Editing a nanobody against a HypC/HybG/HupF family chaperone

The target is a HypC/HybG/HupF family hydrogenase formation chaperone from a Demequina species.

Target sequence: MCLGEIGRVESVDADGRLSVRVGARLRDAAALIPGVVPTPGTWVLINSGIVLEELEPERARDALEIRHAWHLQEPMEVAS

Starting nanobody, numbered sequentially along the chain: EVQLVESGGGLVQAGGSLRLSCVASGISVDSSVLAWYRQPPGNERDWVATIGRLATLYADSVKGRFTVSRDNAKNTLYLQMNSLEPEDTATYYCWDLFDNIWGQGTLVTVSS

Co-folded model of the target and the binder:
């Protein structure tokens, strides 16, 4: 919730609002710095509908792998 | 190896100011997404602020009073806390979002 989401910009409208693909979901986001609006295809970190960072593809891949590994490493064992 | 070390906590009177430091090693504060969290005594951690290159976000409870900044020369993240209130009493942690690394924390106590 406070961590943010990593996704890829899918579209940007005329007002500079972004649609960001996060897994199977689309999220609305805004870039707060005029003239610094990520383009479609760019990886971004968003939180509370705000773009916090543009990510190089390698950085985004590494971060997603870590997040995926943490999710997979958190056991689904209810008996533990 | 990534390490974060917080410092600057202490006892301060309500209405006062305090600046916390988070010294990073193994990463550059300039190219990382970093956050401040706090844990009041007997409570869960609360988000305070997150800084990235394109935006800095603050919790509503600290907006206008707290400011996050970076010092690239010292590889340090700062939290400037002004107009402190007793409710700001907590252990403050810095956190590296990409590496999921926390510092050990620094205690801030605000007395009336």
């Amino acid at each position: 919730m406070c961590l943010g989401e990593i996704g890829r910009v899918e579209s940007v409208d005329a007002d500079g609002r972004l649609s960001v693909r996060v897994g199977a979901r689309l999220r609305d986001a805004a870039a707060l710095i005029p003239g610094v609006v990520p383009t479609p295809g760019t990886w971004v970190l968003i939180n509370s509908g705000i773009v916090l960072e543009e990510l190089e593809p390698e950085r985004a891949r590494d971060a997603l792998e870590i997040r995926h590994a943490w999710h997979l490493q958190e056991p689904m064992e209810v008996a533990s | 190896e990534v390490q974060l070390v917080e410092s600057g906590g202490g006892l301060v009177q309500a209405g006062g100011s305090l600046r916390l430091s988070c010294v990073a090693s193994g990463i550059s504060v300039d190219s990382s997404v970093l956050a401040w969290y706090r844990q009041p005594p007997g409570n869960e951690r609360d988000w305070v602020a997150t800084i990235g290159r394109l935006a800095t976000l603050y919790a509503d409870s600290v907006k206008g009073r707290f400011t996050v900044s970076r010092d690239n020369a010292k590889n340090t993240l700062y939290l400037q806390m002004n107009s402190l209130e007793p409710e700001d009493t907590a252990t403050y942690y810095c956190w590296d979002l990409f590496d999921n690394i926390w510092g050990q924390g620094t205690l801030v106590t605000v007395s009336s």

All structures and binding effects described here come from computation, and none has been measured.

Candidate 1. The binder takes two edits, V33A in CDR1 and L54F in CDR2. V33 rests against target L45 and E53, while L54 lies along target V51, L52 and E53 and shares a backbone hydrogen bond with L52. When the pair is introduced, the predicted complex is much tighter, and this becomes the current lead. A33 only grazes L45. F54 keeps its predecessor's contacts and adds target I33, V36 and E54, and binder F98 gains target I6, L45 and E53. A smaller residue at 33 may let the loops settle differently, but this candidate alone cannot separate the edits.

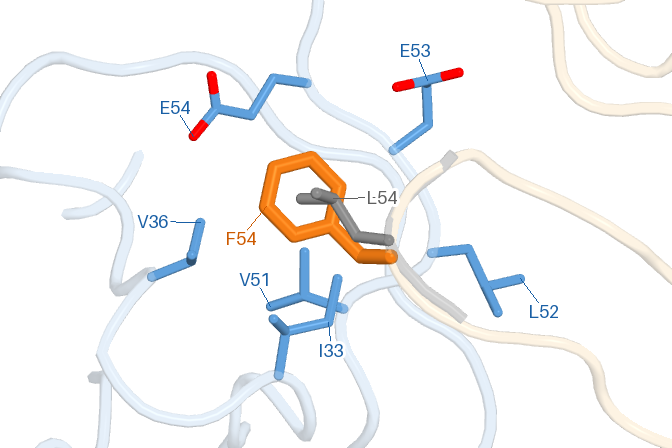
L54F beside target I33, V36 and V51 to E54, with the old side chain gray, the new one orange and target residues blue. Here and below, any dashes link polar atoms that lie close in one sampled model; the text goes by what most predictions agree on, which may be fewer bonds.

Candidate 2. G52Y replaces a CDR2 glycine that sits at the edge of contact with target L52 and E53. The edit is predicted to be strongly unfavorable for binding and is dropped. The variant has no reliable placement on the target. Probably a ring cannot fit where the loop runs so close to the target strand, or the loop needs glycine's flexibility.

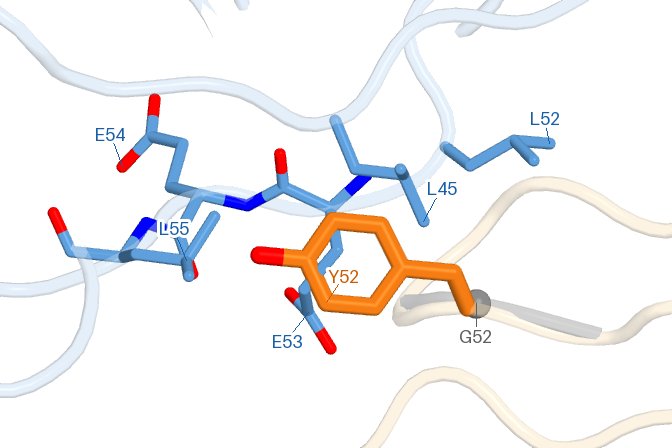
G52Y laid onto the earlier pose, near target L45 and L52 to L55.

Candidate 3. F54R changes the CDR2 ring that covers target I33, V36 and V51 to E54. When you put it into the binder, predicted affinity falls sharply, so F54 stays. The nanobody docks differently, with R54 forming a salt bridge to target D62. The original patch is largely hydrophobic and probably a poor home for a charge.

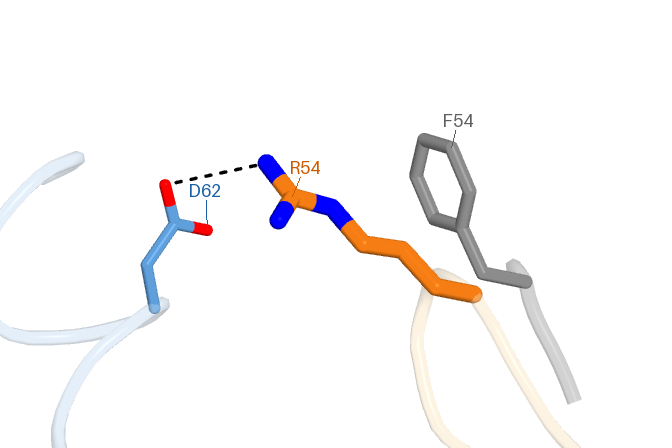
F54R and target D62, with the old binder laid onto the new pose.

Candidate 4. F54A cuts the same ring, which spans target I33, V36 and the neighboring strand, down to a methyl group. With this edit the modelled complex is far weaker, and the current lead stands. No dependable binding arrangement emerges. Alanine can still make a backbone hydrogen bond, so the likely loss is the side chain's hydrophobic burial.

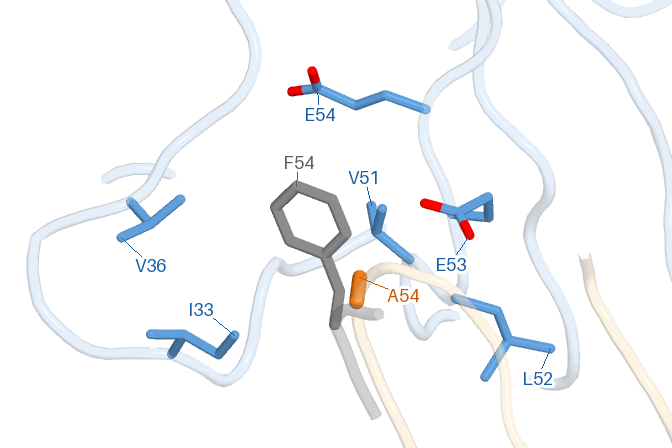
F54A laid onto the earlier pose, beside target I33, V36 and V51 to E54.

Candidate 5. F54L returns the starting leucine to the site where the ring meets target I33, V36 and V51. The edit is favorable for predicted binding and gives a new current lead. L54 keeps all the ring's partners except V36, while binder A55 and L57 regain contacts lost in candidate 1, with target L52 and I50, respectively. Leucine seems to fill the site while letting its neighbors sit closer. This design differs from the start only by V33A, so that edit accounts for the gain in candidate 1.

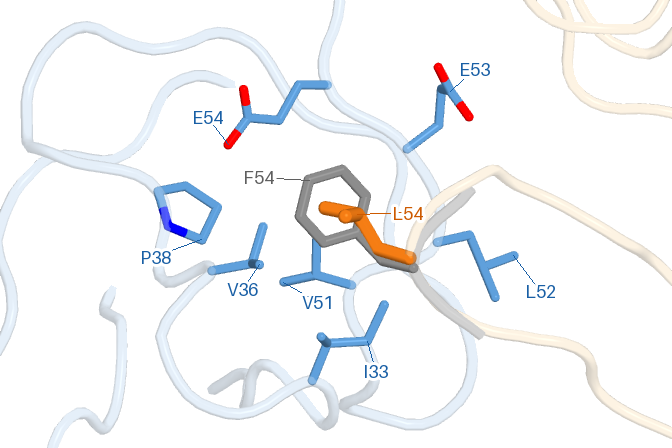
F54L among target I33, V36, P38 and V51 to E54.

Candidate 6. L97W enlarges a CDR3 residue that leans on target L3. When you put it into the binder, computed affinity falls, and the edit is set aside. W97 reaches target G4, E5, I6, L45 and R67, with a backbone hydrogen bond to R67. However, binder F98 loses target I6, and binder A55 loses target L52. The indole may win its contacts by pushing other parts of the binder out of place.

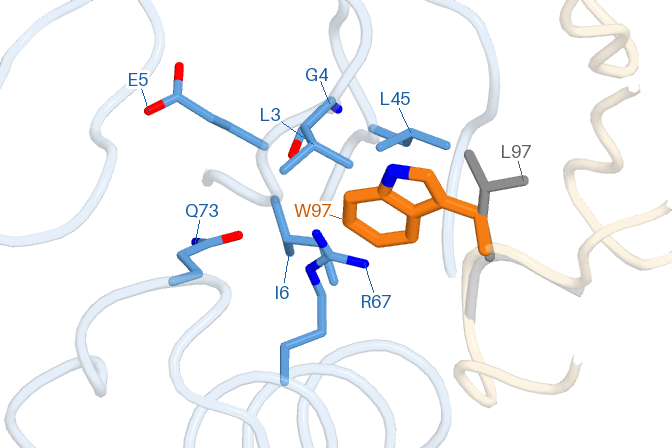
L97W near target L3 to I6, L45 and R67.

Candidate 7. N100D puts a charge on a CDR3 asparagine that lightly brushes target I66, W70 and L72. Once it is introduced, the predicted complex is much weaker, so N100 is retained. The variant cannot be placed with confidence. The two side chains are nearly the same shape, which suggests that the negative charge is costly beside these hydrophobic residues.

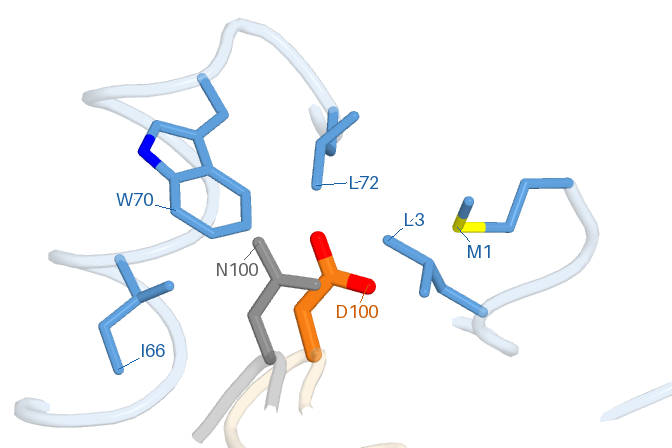
N100D near target M1, L3, I66, W70 and L72.

Candidate 8. R53K in CDR2 is combined with F98L in CDR3. R53 makes a salt bridge with target E53 and hydrogen bonds along L52 to E54, while F98 touches target I6, L45, E53, L55, R59 and A63. The pair is predicted to be favorable for binding, and both edits enter the current lead. K53 keeps the backbone hydrogen bonds to L52 and E53 but loses the salt bridge and the bond to E54. L98 retains only L55, R59 and A63, and binder S32 loses a hydrogen bond to R59. These thinner contacts do not explain the gain, and neither edit can be credited alone.

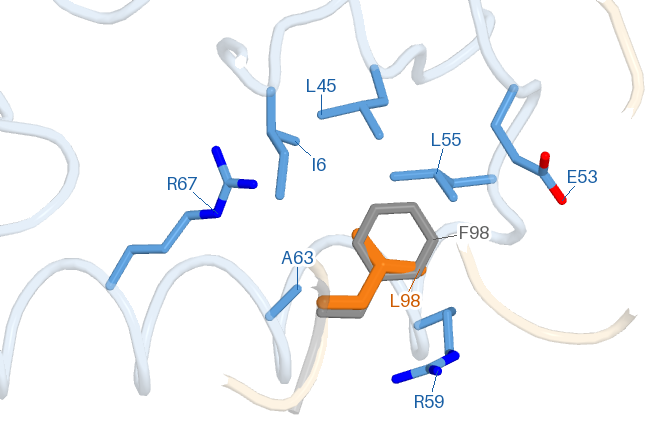
F98L amid target I6, L45, E53, L55, R59, A63 and R67.

Candidate 9. The edits are S32Y in CDR1 and D99L in CDR3. S32 makes only slight contact with target E53 and R59, and D99 forms a salt bridge with R59. When you put both into the binder, expected affinity falls, and neither is kept. Y32 lies against R59 and hydrogen bonds to it, while L99 touches target A63. Elsewhere, binder Y37 loses its hydrogen bond to the backbone of target C2. Giving up the salt bridge is a plausible cost, though the tyrosine could also be responsible.

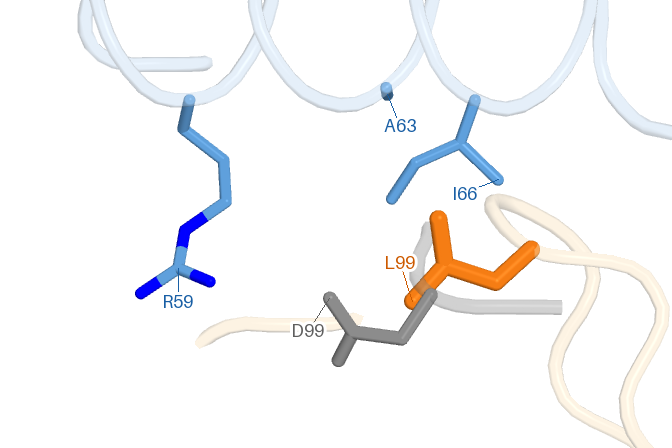
D99L beside target R59, A63 and I66.

Candidate 10. W95Y changes the CDR3 tryptophan that sits against target L3. When it is introduced, the modelled complex is tighter, making this the current lead. Y95 touches the same leucine and no other contact changes, so the contacts offer no explanation. A less bulky side chain may simply fit more easily beside the target's N-terminal loop.

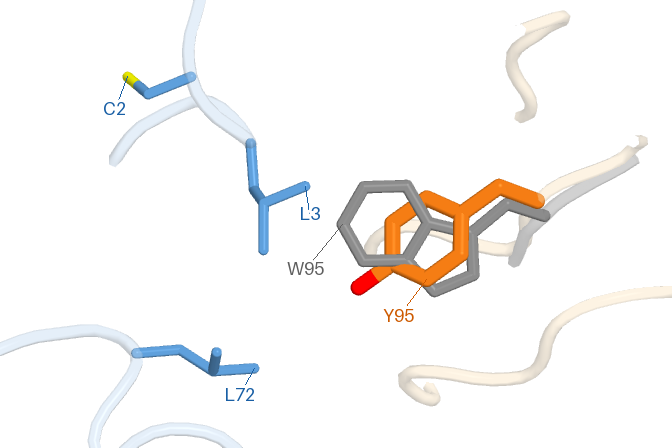
W95Y near target C2, L3 and L72.

Candidate 11. A55R in CDR2 is paired with L97F in CDR3. A55 skims target L32 and I50 to L52, while L97 now rests on target L45 and makes a backbone hydrogen bond to R67. The pair is strongly unfavorable for predicted binding and is discarded. R55 touches target I33 and I50 and hydrogen bonds to the backbone of A31, and F97 adds target L3, G4 and L52. Meanwhile, binder S31 and K53 lose backbone hydrogen bonds to target R59 and E53, respectively. The added bulk may shift the binder, as suspected for L97W, but either edit could be the cause.

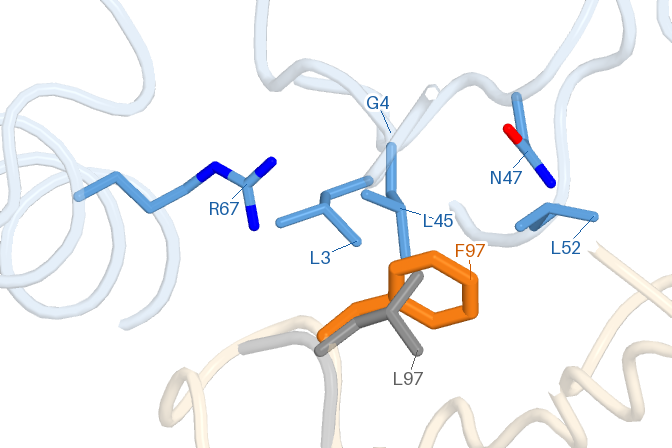
L97F among target L3, G4, L45, N47, L52 and R67.

Candidate 12. L97D makes that same CDR3 leucine, next to target L45 and R67, acidic. When you put it into the binder, predicted affinity holds, and the current lead keeps L97. D97 still touches L45, forms a salt bridge with R67 and hydrogen bonds to the backbone of target G4. These polar partners probably just repay the cost of taking a charge out of water.

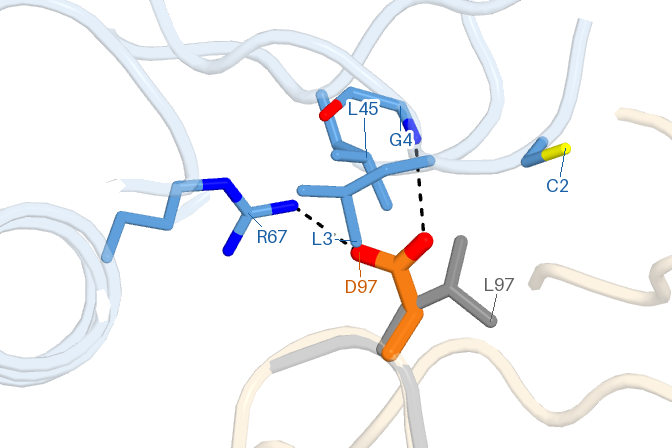
L97D near target C2 to G4, L45 and R67.

Candidate 13. S32A in CDR1 comes with G52L in CDR2. S32 lies just within reach of target E53 and R59, and G52 of target L52 and E53. With both introduced, the computed complex is far weaker, and neither is carried forward. No trustworthy docked structure results. The outcome with G52Y makes the loss of glycine the likelier cause, although S32A is not tested alone.

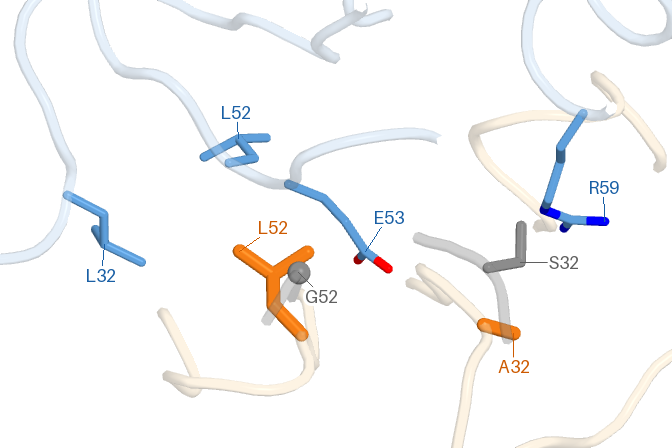
G52L and S32A, with target L32, L52, E53 and R59.

Candidate 14. L57S shortens a CDR2 leucine that covers target N47, I50 and L52. The edit is predicted to be unfavorable for binding, so L57 remains. Serine hardly reaches those residues, and binder S31 loses its backbone hydrogen bond to target R59. A small polar side chain probably leaves the hydrophobic surface of I50 and L52 poorly covered.

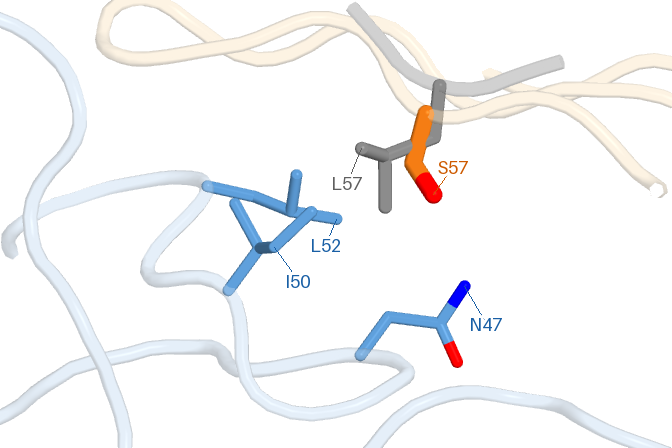
L57S facing target N47, I50 and L52.

Candidate 15. Y95R replaces the CDR3 tyrosine that contacts target L3. When you put it into the binder, modelled affinity holds, and the current lead is unchanged. R95 also lies against L3, presumably through the nonpolar part of its side chain. Binder L97 gains target L3, while binder L57 loses target N47. An aromatic ring appears unnecessary here.

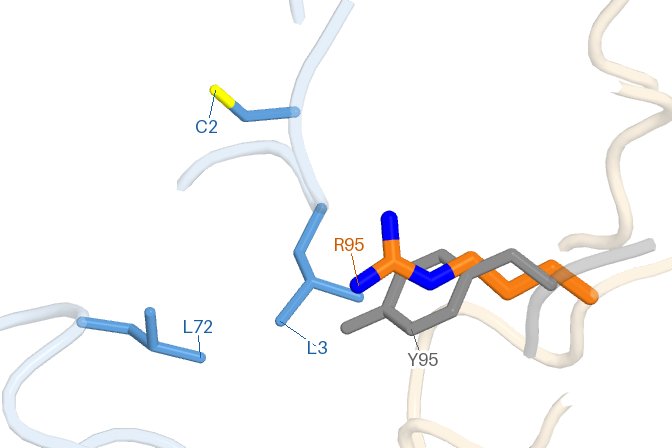
Y95R near target C2, L3 and L72.

Candidate 16. S31Q lengthens a CDR1 serine whose backbone hydrogen bonds to target R59. When it is introduced, the predicted complex is about as tight as before, and S31 stays. Q31 makes the same bond, and binder N100 picks up target I66. Because the bond uses the binder's main chain, the side chain probably matters little.

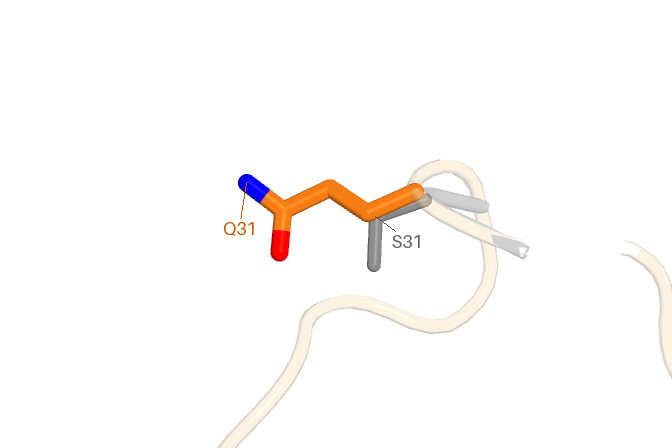
S31Q, with no target residue close enough to be drawn.

The best design overall is candidate 10, which carries V33A, R53K, W95Y and F98L. It has a confidently modelled interface and is predicted to bind far better than the starting nanobody.

Final sequence: EVQLVESGGGLVQAGGSLRLSCVASGISVDSSALAWYRQPPGNERDWVATIGKLATLYADSVKGRFTVSRDNAKNTLYLQMNSLEPEDTATYYCYDLLDNIWGQGTLVTVSS

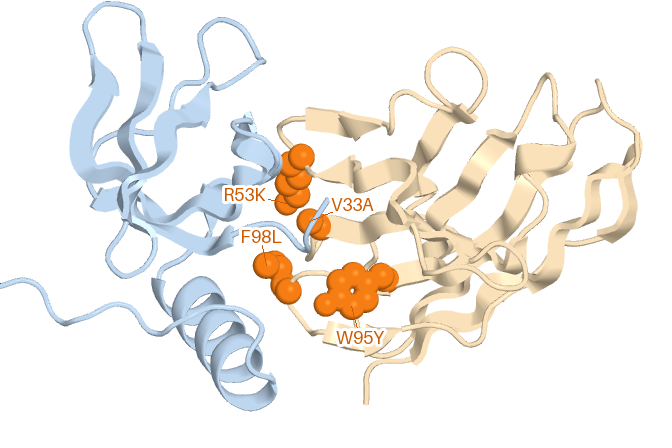
The final complex, with the target pale blue, the binder pale orange and the side chains that differ from the start as orange spheres.

The predictions favor a binder whose CDR2 lies closely along the target strand from I50 to E54, with backbone hydrogen bonds from binder positions 53 and 54 to target L52. Position 54 wants a medium-sized hydrophobic side chain against target I33 and V51: leucine does best, phenylalanine is workable, and alanine and arginine fare badly. Leucine at 57 covers target I50 and L52. Glycine is favored at binder position 52, and alanine is preferred to valine at 33.

In CDR3, the predictions favor tyrosine or arginine over tryptophan at 95, against target L3, and leucine or aspartate at 97, near target L45 and R67. Binder L98, adopted together with K53, meets target L55, R59 and A63. Target R59 also engages binder D99 and the backbone at position 31, where serine and glutamine serve equally. Avoid an acid at binder position 100, large rings at 97 and any bulk at 52. On this target, extra contacts from a bigger side chain often come with weaker predicted binding.